Q: This site on the C-terminal domain-containing protein annotated as chromosomal replication initiator DnaA, from candidate-phyla bacteria, mixes oily and aromatic side chains with acids and lysines. How can an antibody Fv cover the former while accommodating both kinds of charge?

The target is: MVSQYYTISVQELKSDSRKKEITLPRQMLMFLAKKYFHWTLEKIGDYFGGKNHASVIYAIENVEKKLKIDDDARHDYQVFSDRLEK

The starting Fv is: VH: QVQLVQSGAEVKKPGASVKVSCKASGYNVTERSIHWVRQAPGQRLEWMGDIYFGDDDIGYNQKFKGRVTITRDTSASTAYMELSSLRSEDTAVYYCARLEERLGPSWGQGTLVTVSS VL: DIVMTQSPLSLPVTPGEPASISCRSRQSLLFLGLTDRLAWYLQKPGQSPQLLIYKASNRFSGVPDRFSGSGSGTDFTLKISRVEAEDVGVYYCFQDLQRPHTFGGGTKLEIK

A: We can compare each design with its parent, the best one so far. Every effect comes from comparing modelled interfaces, so structures and outcomes alike are computed, not measured. Numbering runs sequentially along each chain; binder residues are marked heavy or light, and unmarked ones are the target's.

Q: What do heavy R102L, light F31S and light L34V do together?

A: Computed binding goes down. In the parent, light F31 nestles among A33, F37, W39 and Y47, light L34 meets V10 and L29, and heavy R102 grazes D46. Shrinking the light side chains may cost hydrophobic contact, but this design cannot be placed reliably.

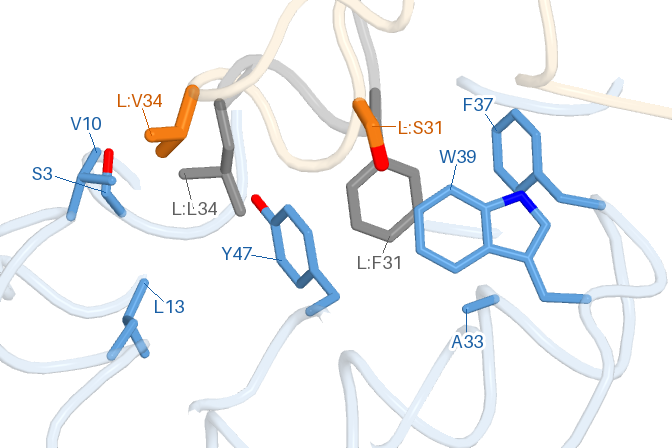
Light F31S and L34V are overlaid on the parent's pose near V10, F37, W39 and Y47, with old side chains gray, new ones orange and target residues blue. In every panel, a dashed line is a polar contact in that particular model; the text goes by what most predictions agree on, which may be fewer bonds.

Q: And light T35Y?

A: The predicted effect is negative. Light T35 touches Y47 and hydrogen-bonds to it. Tyrosine's position is uncertain, but its hydroxyl probably reaches too far to substitute.

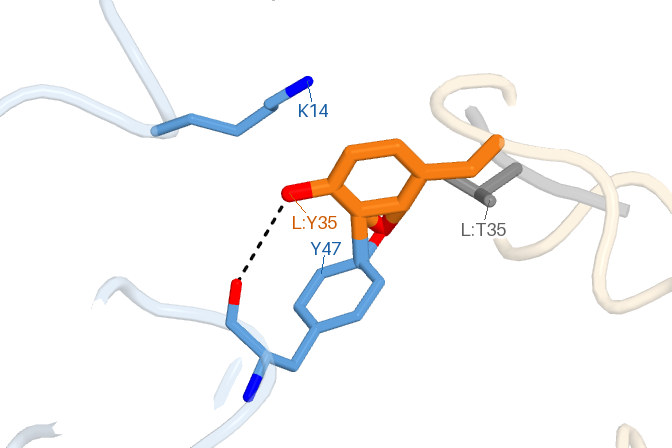
Light T35Y is shown with K14 and Y47.

Q: What about light R37G, D96N and L97W?

A: Computed binding drops. Originally, light R37 rests on W39, light D96 forms a salt bridge with K43, and light L97 lies against F37. Losing the acid or reshaping the packing could hurt, though no dependable pose emerges to say which.

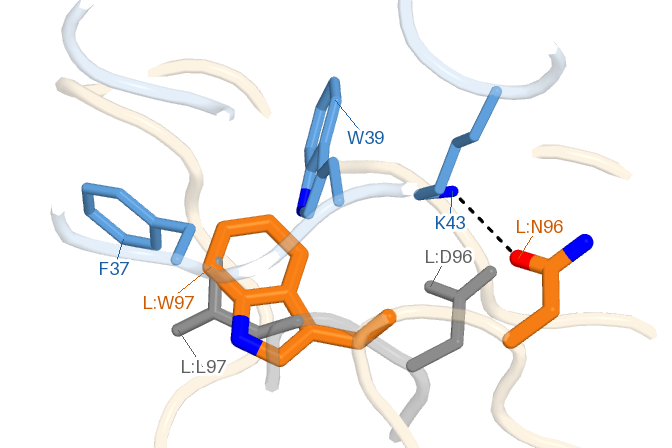
Light L97W and D96N appear beside F37, W39 and K43.

Q: How does light T35V fare?

A: Its predicted effect is negative. Valine resembles threonine in shape but lacks the hydroxyl that bonds to Y47. That suggests the bond matters, although the new geometry is unresolved.

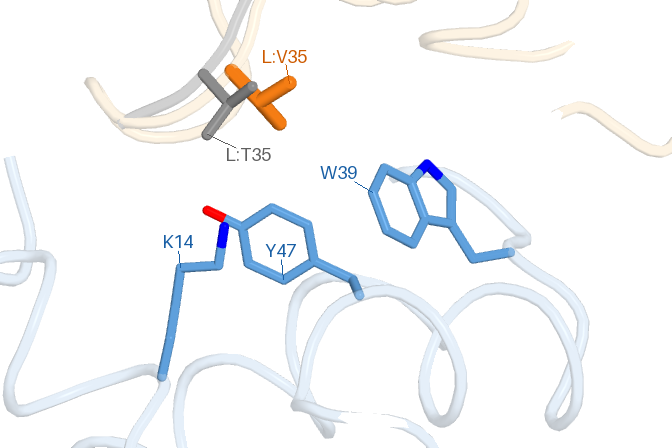
Light T35V is drawn with K14, W39 and Y47.

Q: What happens with light G33L?

A: Computed binding falls. Light G33 only brushes M1, and leucine's placement is uncertain, so contacts do not explain this. The loop may need glycine's flexibility.

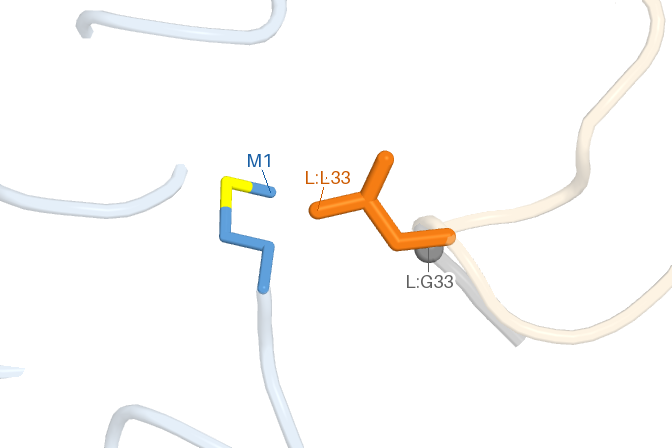
Light G33L appears near M1.

Q: And heavy S33T, heavy D56G and light R37M?

A: Computed binding goes up sharply, and this becomes the parent. Light M37 keeps arginine's contact with W39 without putting a positive charge beside K43, plausibly relieving repulsion. Heavy T33 keeps a hydrogen bond to E42 but loses the backbone one, while heavy position 56 has no lasting contact either way. Heavy Y52 gains T40, light Q98 gains F37, and light L34 trades L29 for L13. No mutation can be credited alone.

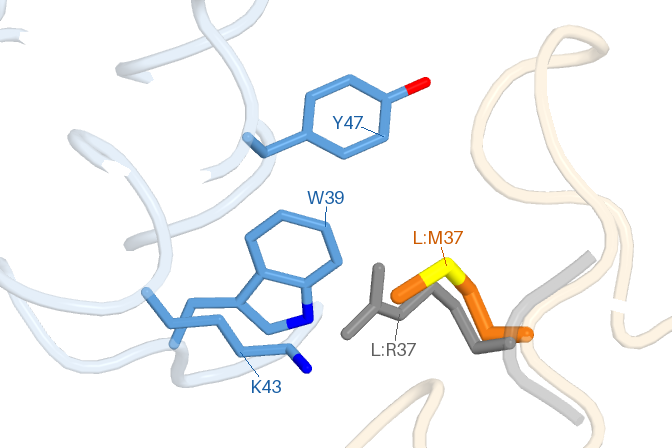
Light R37M is shown with W39, K43 and Y47.

Q: On that parent, what does light F31Y do?

A: The predicted effect is strongly negative. Light F31 occupies a pocket lined by A33, F37, W39, Y47 and F48. Tyrosine yields no trustworthy pose; its hydroxyl may be crowded or costly to bury there.

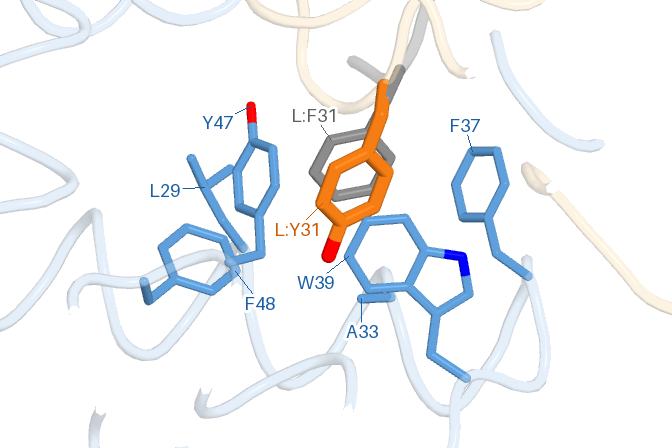
Light F31Y is overlaid on the parent's pose among A33, F37, W39, Y47 and F48.

Q: What of heavy D55N with light F31S and G33V?

A: Computed binding goes down steeply. The parent has heavy D55 against H53, light F31 in its pocket and light G33 skimming M1. The new arrangement is unclear, but losing the ring is a likely contributor.

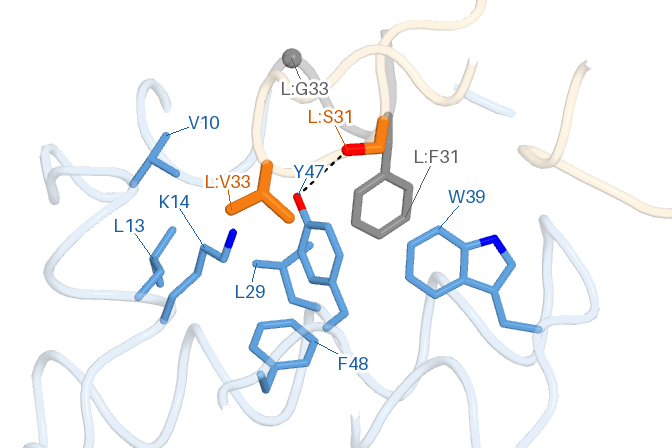
Light F31S and G33V are drawn with L29, W39, Y47 and F48.

Q: And light T35K?

A: It has a large negative predicted effect. Lysine cannot be positioned with confidence. As with tyrosine and valine, the inference is that Y47 suits a short hydroxyl-bearing partner.

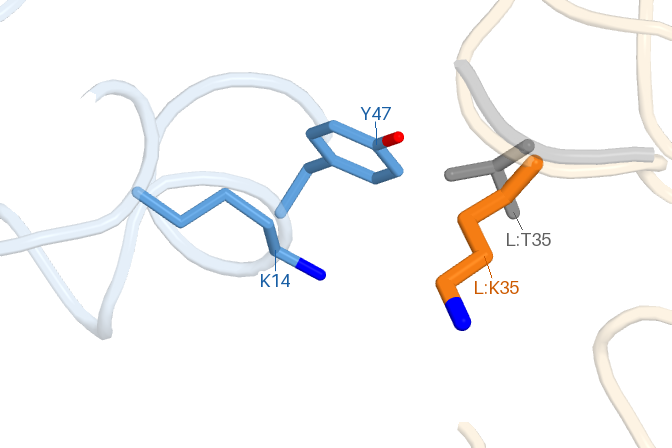
Light T35K appears with K14 and Y47.

Q: What comes of heavy T33S, heavy R102N and light M37E?

A: Computed binding declines. Light E37 stays on W39 and forms a salt bridge with K43, and heavy S33 regains the backbone bond to E42. However, heavy N102 loses the faint D46 contact, heavy D57 loses its bridge to K34, and light K55 now lies near the like-charged K43. These changes may outweigh the new ion pair.

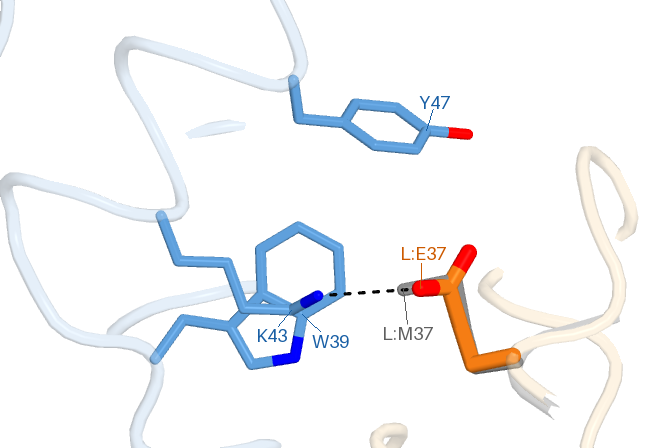
Light M37E is shown beside W39, K43 and Y47.

Q: How about light L97I?

A: Computed binding is essentially unchanged, and the parent stays. Both isomers touch F37 and make a backbone hydrogen bond to W39, so branching seems unimportant here.

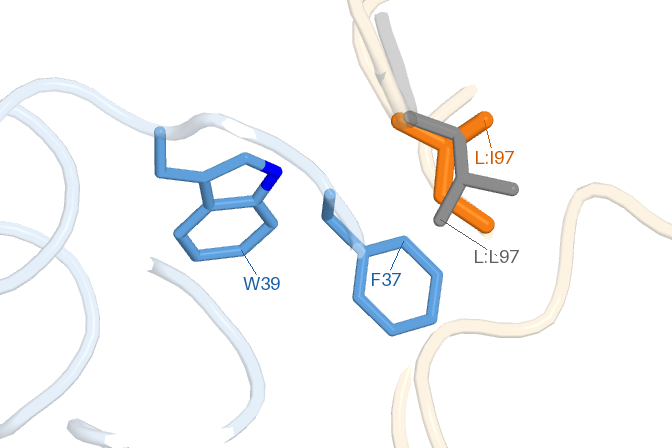
Light L97I is drawn with F37 and W39.

Q: And heavy R32H, heavy D57S and light F31I?

A: The predicted effect is heavily negative. Heavy H32 merely grazes E42, where arginine bridged E42 and D46, and heavy S57 gives up the K34 bridge. Light I31 retains F37, W39 and Y47 but misses A33 and F48. Poorer charge pairing and pocket filling could both contribute.

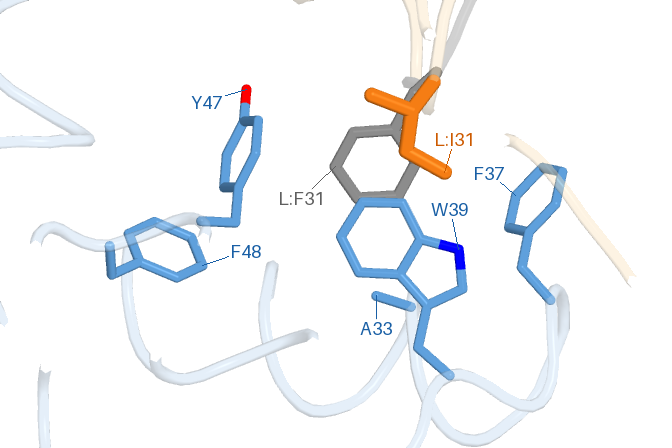
Light F31I appears among A33, F37, W39, Y47 and F48.

Q: What does light P100E do?

A: Computed binding goes up, making this the new parent. Neither residue holds a contact with the target. Next door, light R99 exchanges a hydrogen bond to H38's backbone for a backbone-to-backbone bond with F37, and heavy T33 gains a backbone bond to E42. Removing proline may let the loop settle differently.

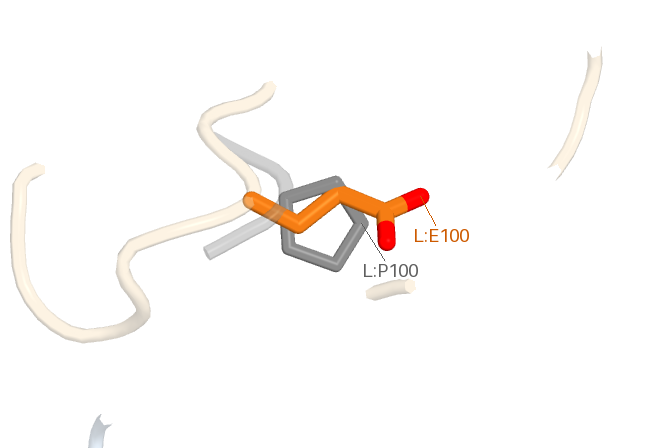
Light P100E is shown with no target residue close enough to draw.

Q: What about heavy R32Y with light G33M and L34R?

A: Computed binding falls sharply. Heavy Y32 loses the bridges to E42 and D46, light R34 leaves V10 and L13 for L29, and light M33 brushes R83 instead of M1. Taking a cation from the acids while adding one to an oily surface is plausibly costly.

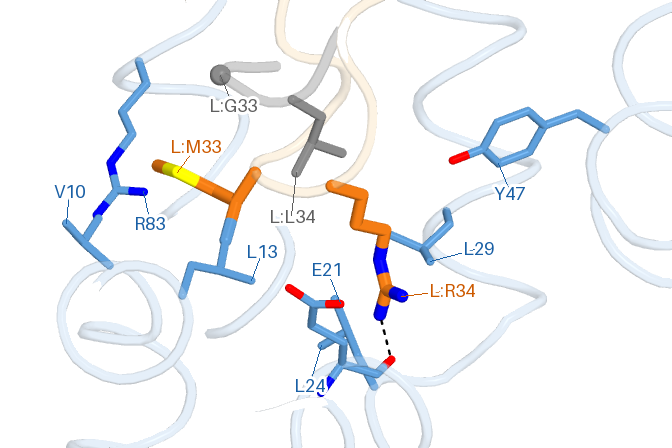
Light L34R and G33M are drawn with V10, L13, L29 and R83.

Q: And light F31L?

A: The predicted effect is negative. Leucine keeps F37, W39 and Y47 but loses A33 and F48, suggesting that hydrophobicity cannot replace the ring's shape and reach.

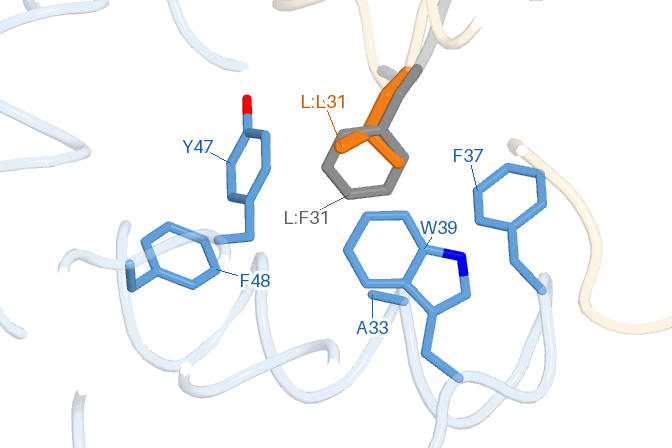
Light F31L is shown among A33, F37, W39, Y47 and F48.

Q: How does light F31G compare with the parent?

A: Computed binding goes far down. The ring's packing gives way to a backbone hydrogen bond to Y47. Light L32 picks up A33, W39 and F48, apparently without compensating.

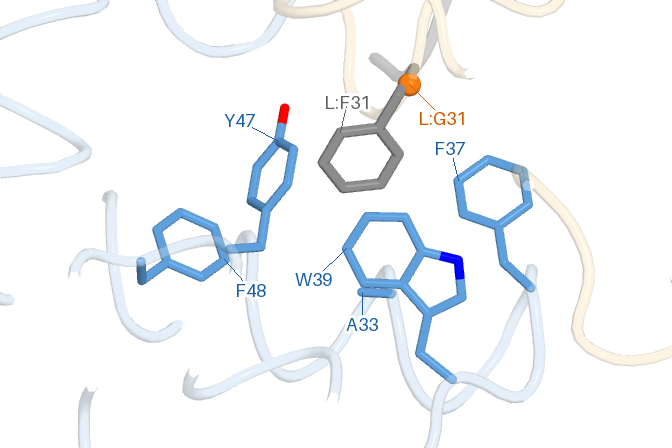
Light F31G appears with A33, F37, W39, Y47 and F48.

Q: And heavy R102N with light T35V and M37L?

A: Together their predicted effect is negative. Light V35 still touches Y47 but loses the hydrogen bond, light L37 stays on W39, and heavy N102 no longer brushes D46. Light L34 also leaves V10 and L13. The missing hydroxyl is a reasonable suspect, since light T35V alone lowers computed binding in the starting design.

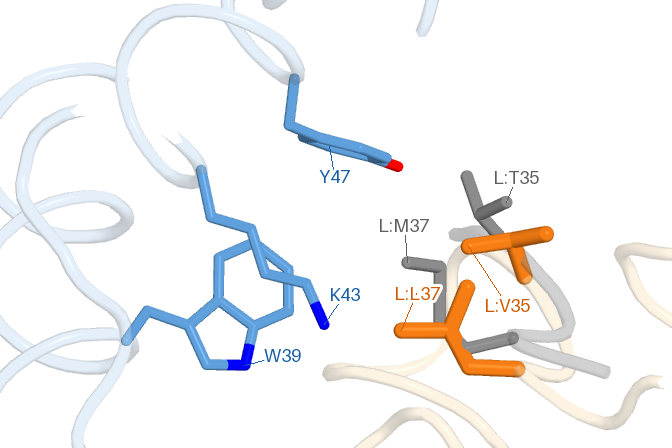
Light M37L and T35V are drawn beside W39, K43 and Y47.

Q: Which design is best overall?

A: The one carrying heavy S33T and D56G with light R37M and P100E. Its computed binding is far above the start's, and its interface is confidently modelled.

Its sequence is: VH: QVQLVQSGAEVKKPGASVKVSCKASGYNVTERTIHWVRQAPGQRLEWMGDIYFGDGDIGYNQKFKGRVTITRDTSASTAYMELSSLRSEDTAVYYCARLEERLGPSWGQGTLVTVSS VL: DIVMTQSPLSLPVTPGEPASISCRSRQSLLFLGLTDMLAWYLQKPGQSPQLLIYKASNRFSGVPDRFSGSGSGTDFTLKISRVEAEDVGVYYCFQDLQREHTFGGGTKLEIK

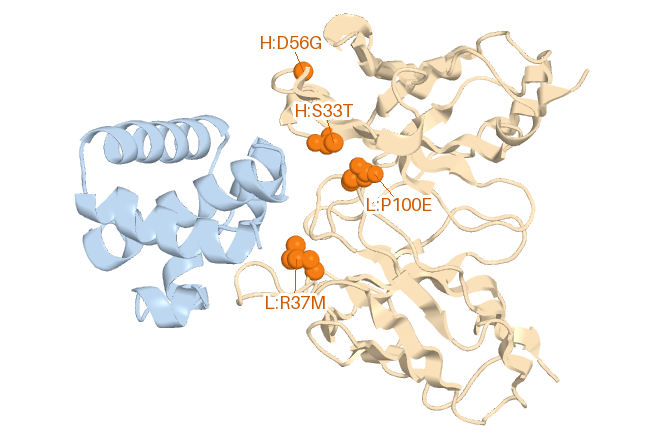
The final complex shows the target in pale blue and the binder in pale orange, with side chains changed from the start as orange spheres.

Q: So what does this target want from a binder?

A: The predictions favor phenylalanine at light 31 in the aromatic pocket, and threonine at light 35 bonding to Y47. Around them, the favored design has hydrophobic light L32 and L34, flexible light G33, uncharged light M37 on W39, and leucine or isoleucine at light 97 against F37. Glutamate is preferred to proline at light 100, probably indirectly.

On the polar side, it pairs heavy R32 with E42 and D46, heavy D57 with K34, and light D96 with K43, though no design isolates these pairs. Heavy T33 and Y52 add hydrogen bonds to E42 and H53, respectively.

The predictions argue against shrinking or hydroxylating light F31, lengthening light T35 or removing its hydroxyl, and enlarging light G33. More tentatively, they discourage breaking those salt bridges or placing positive charge beside K43.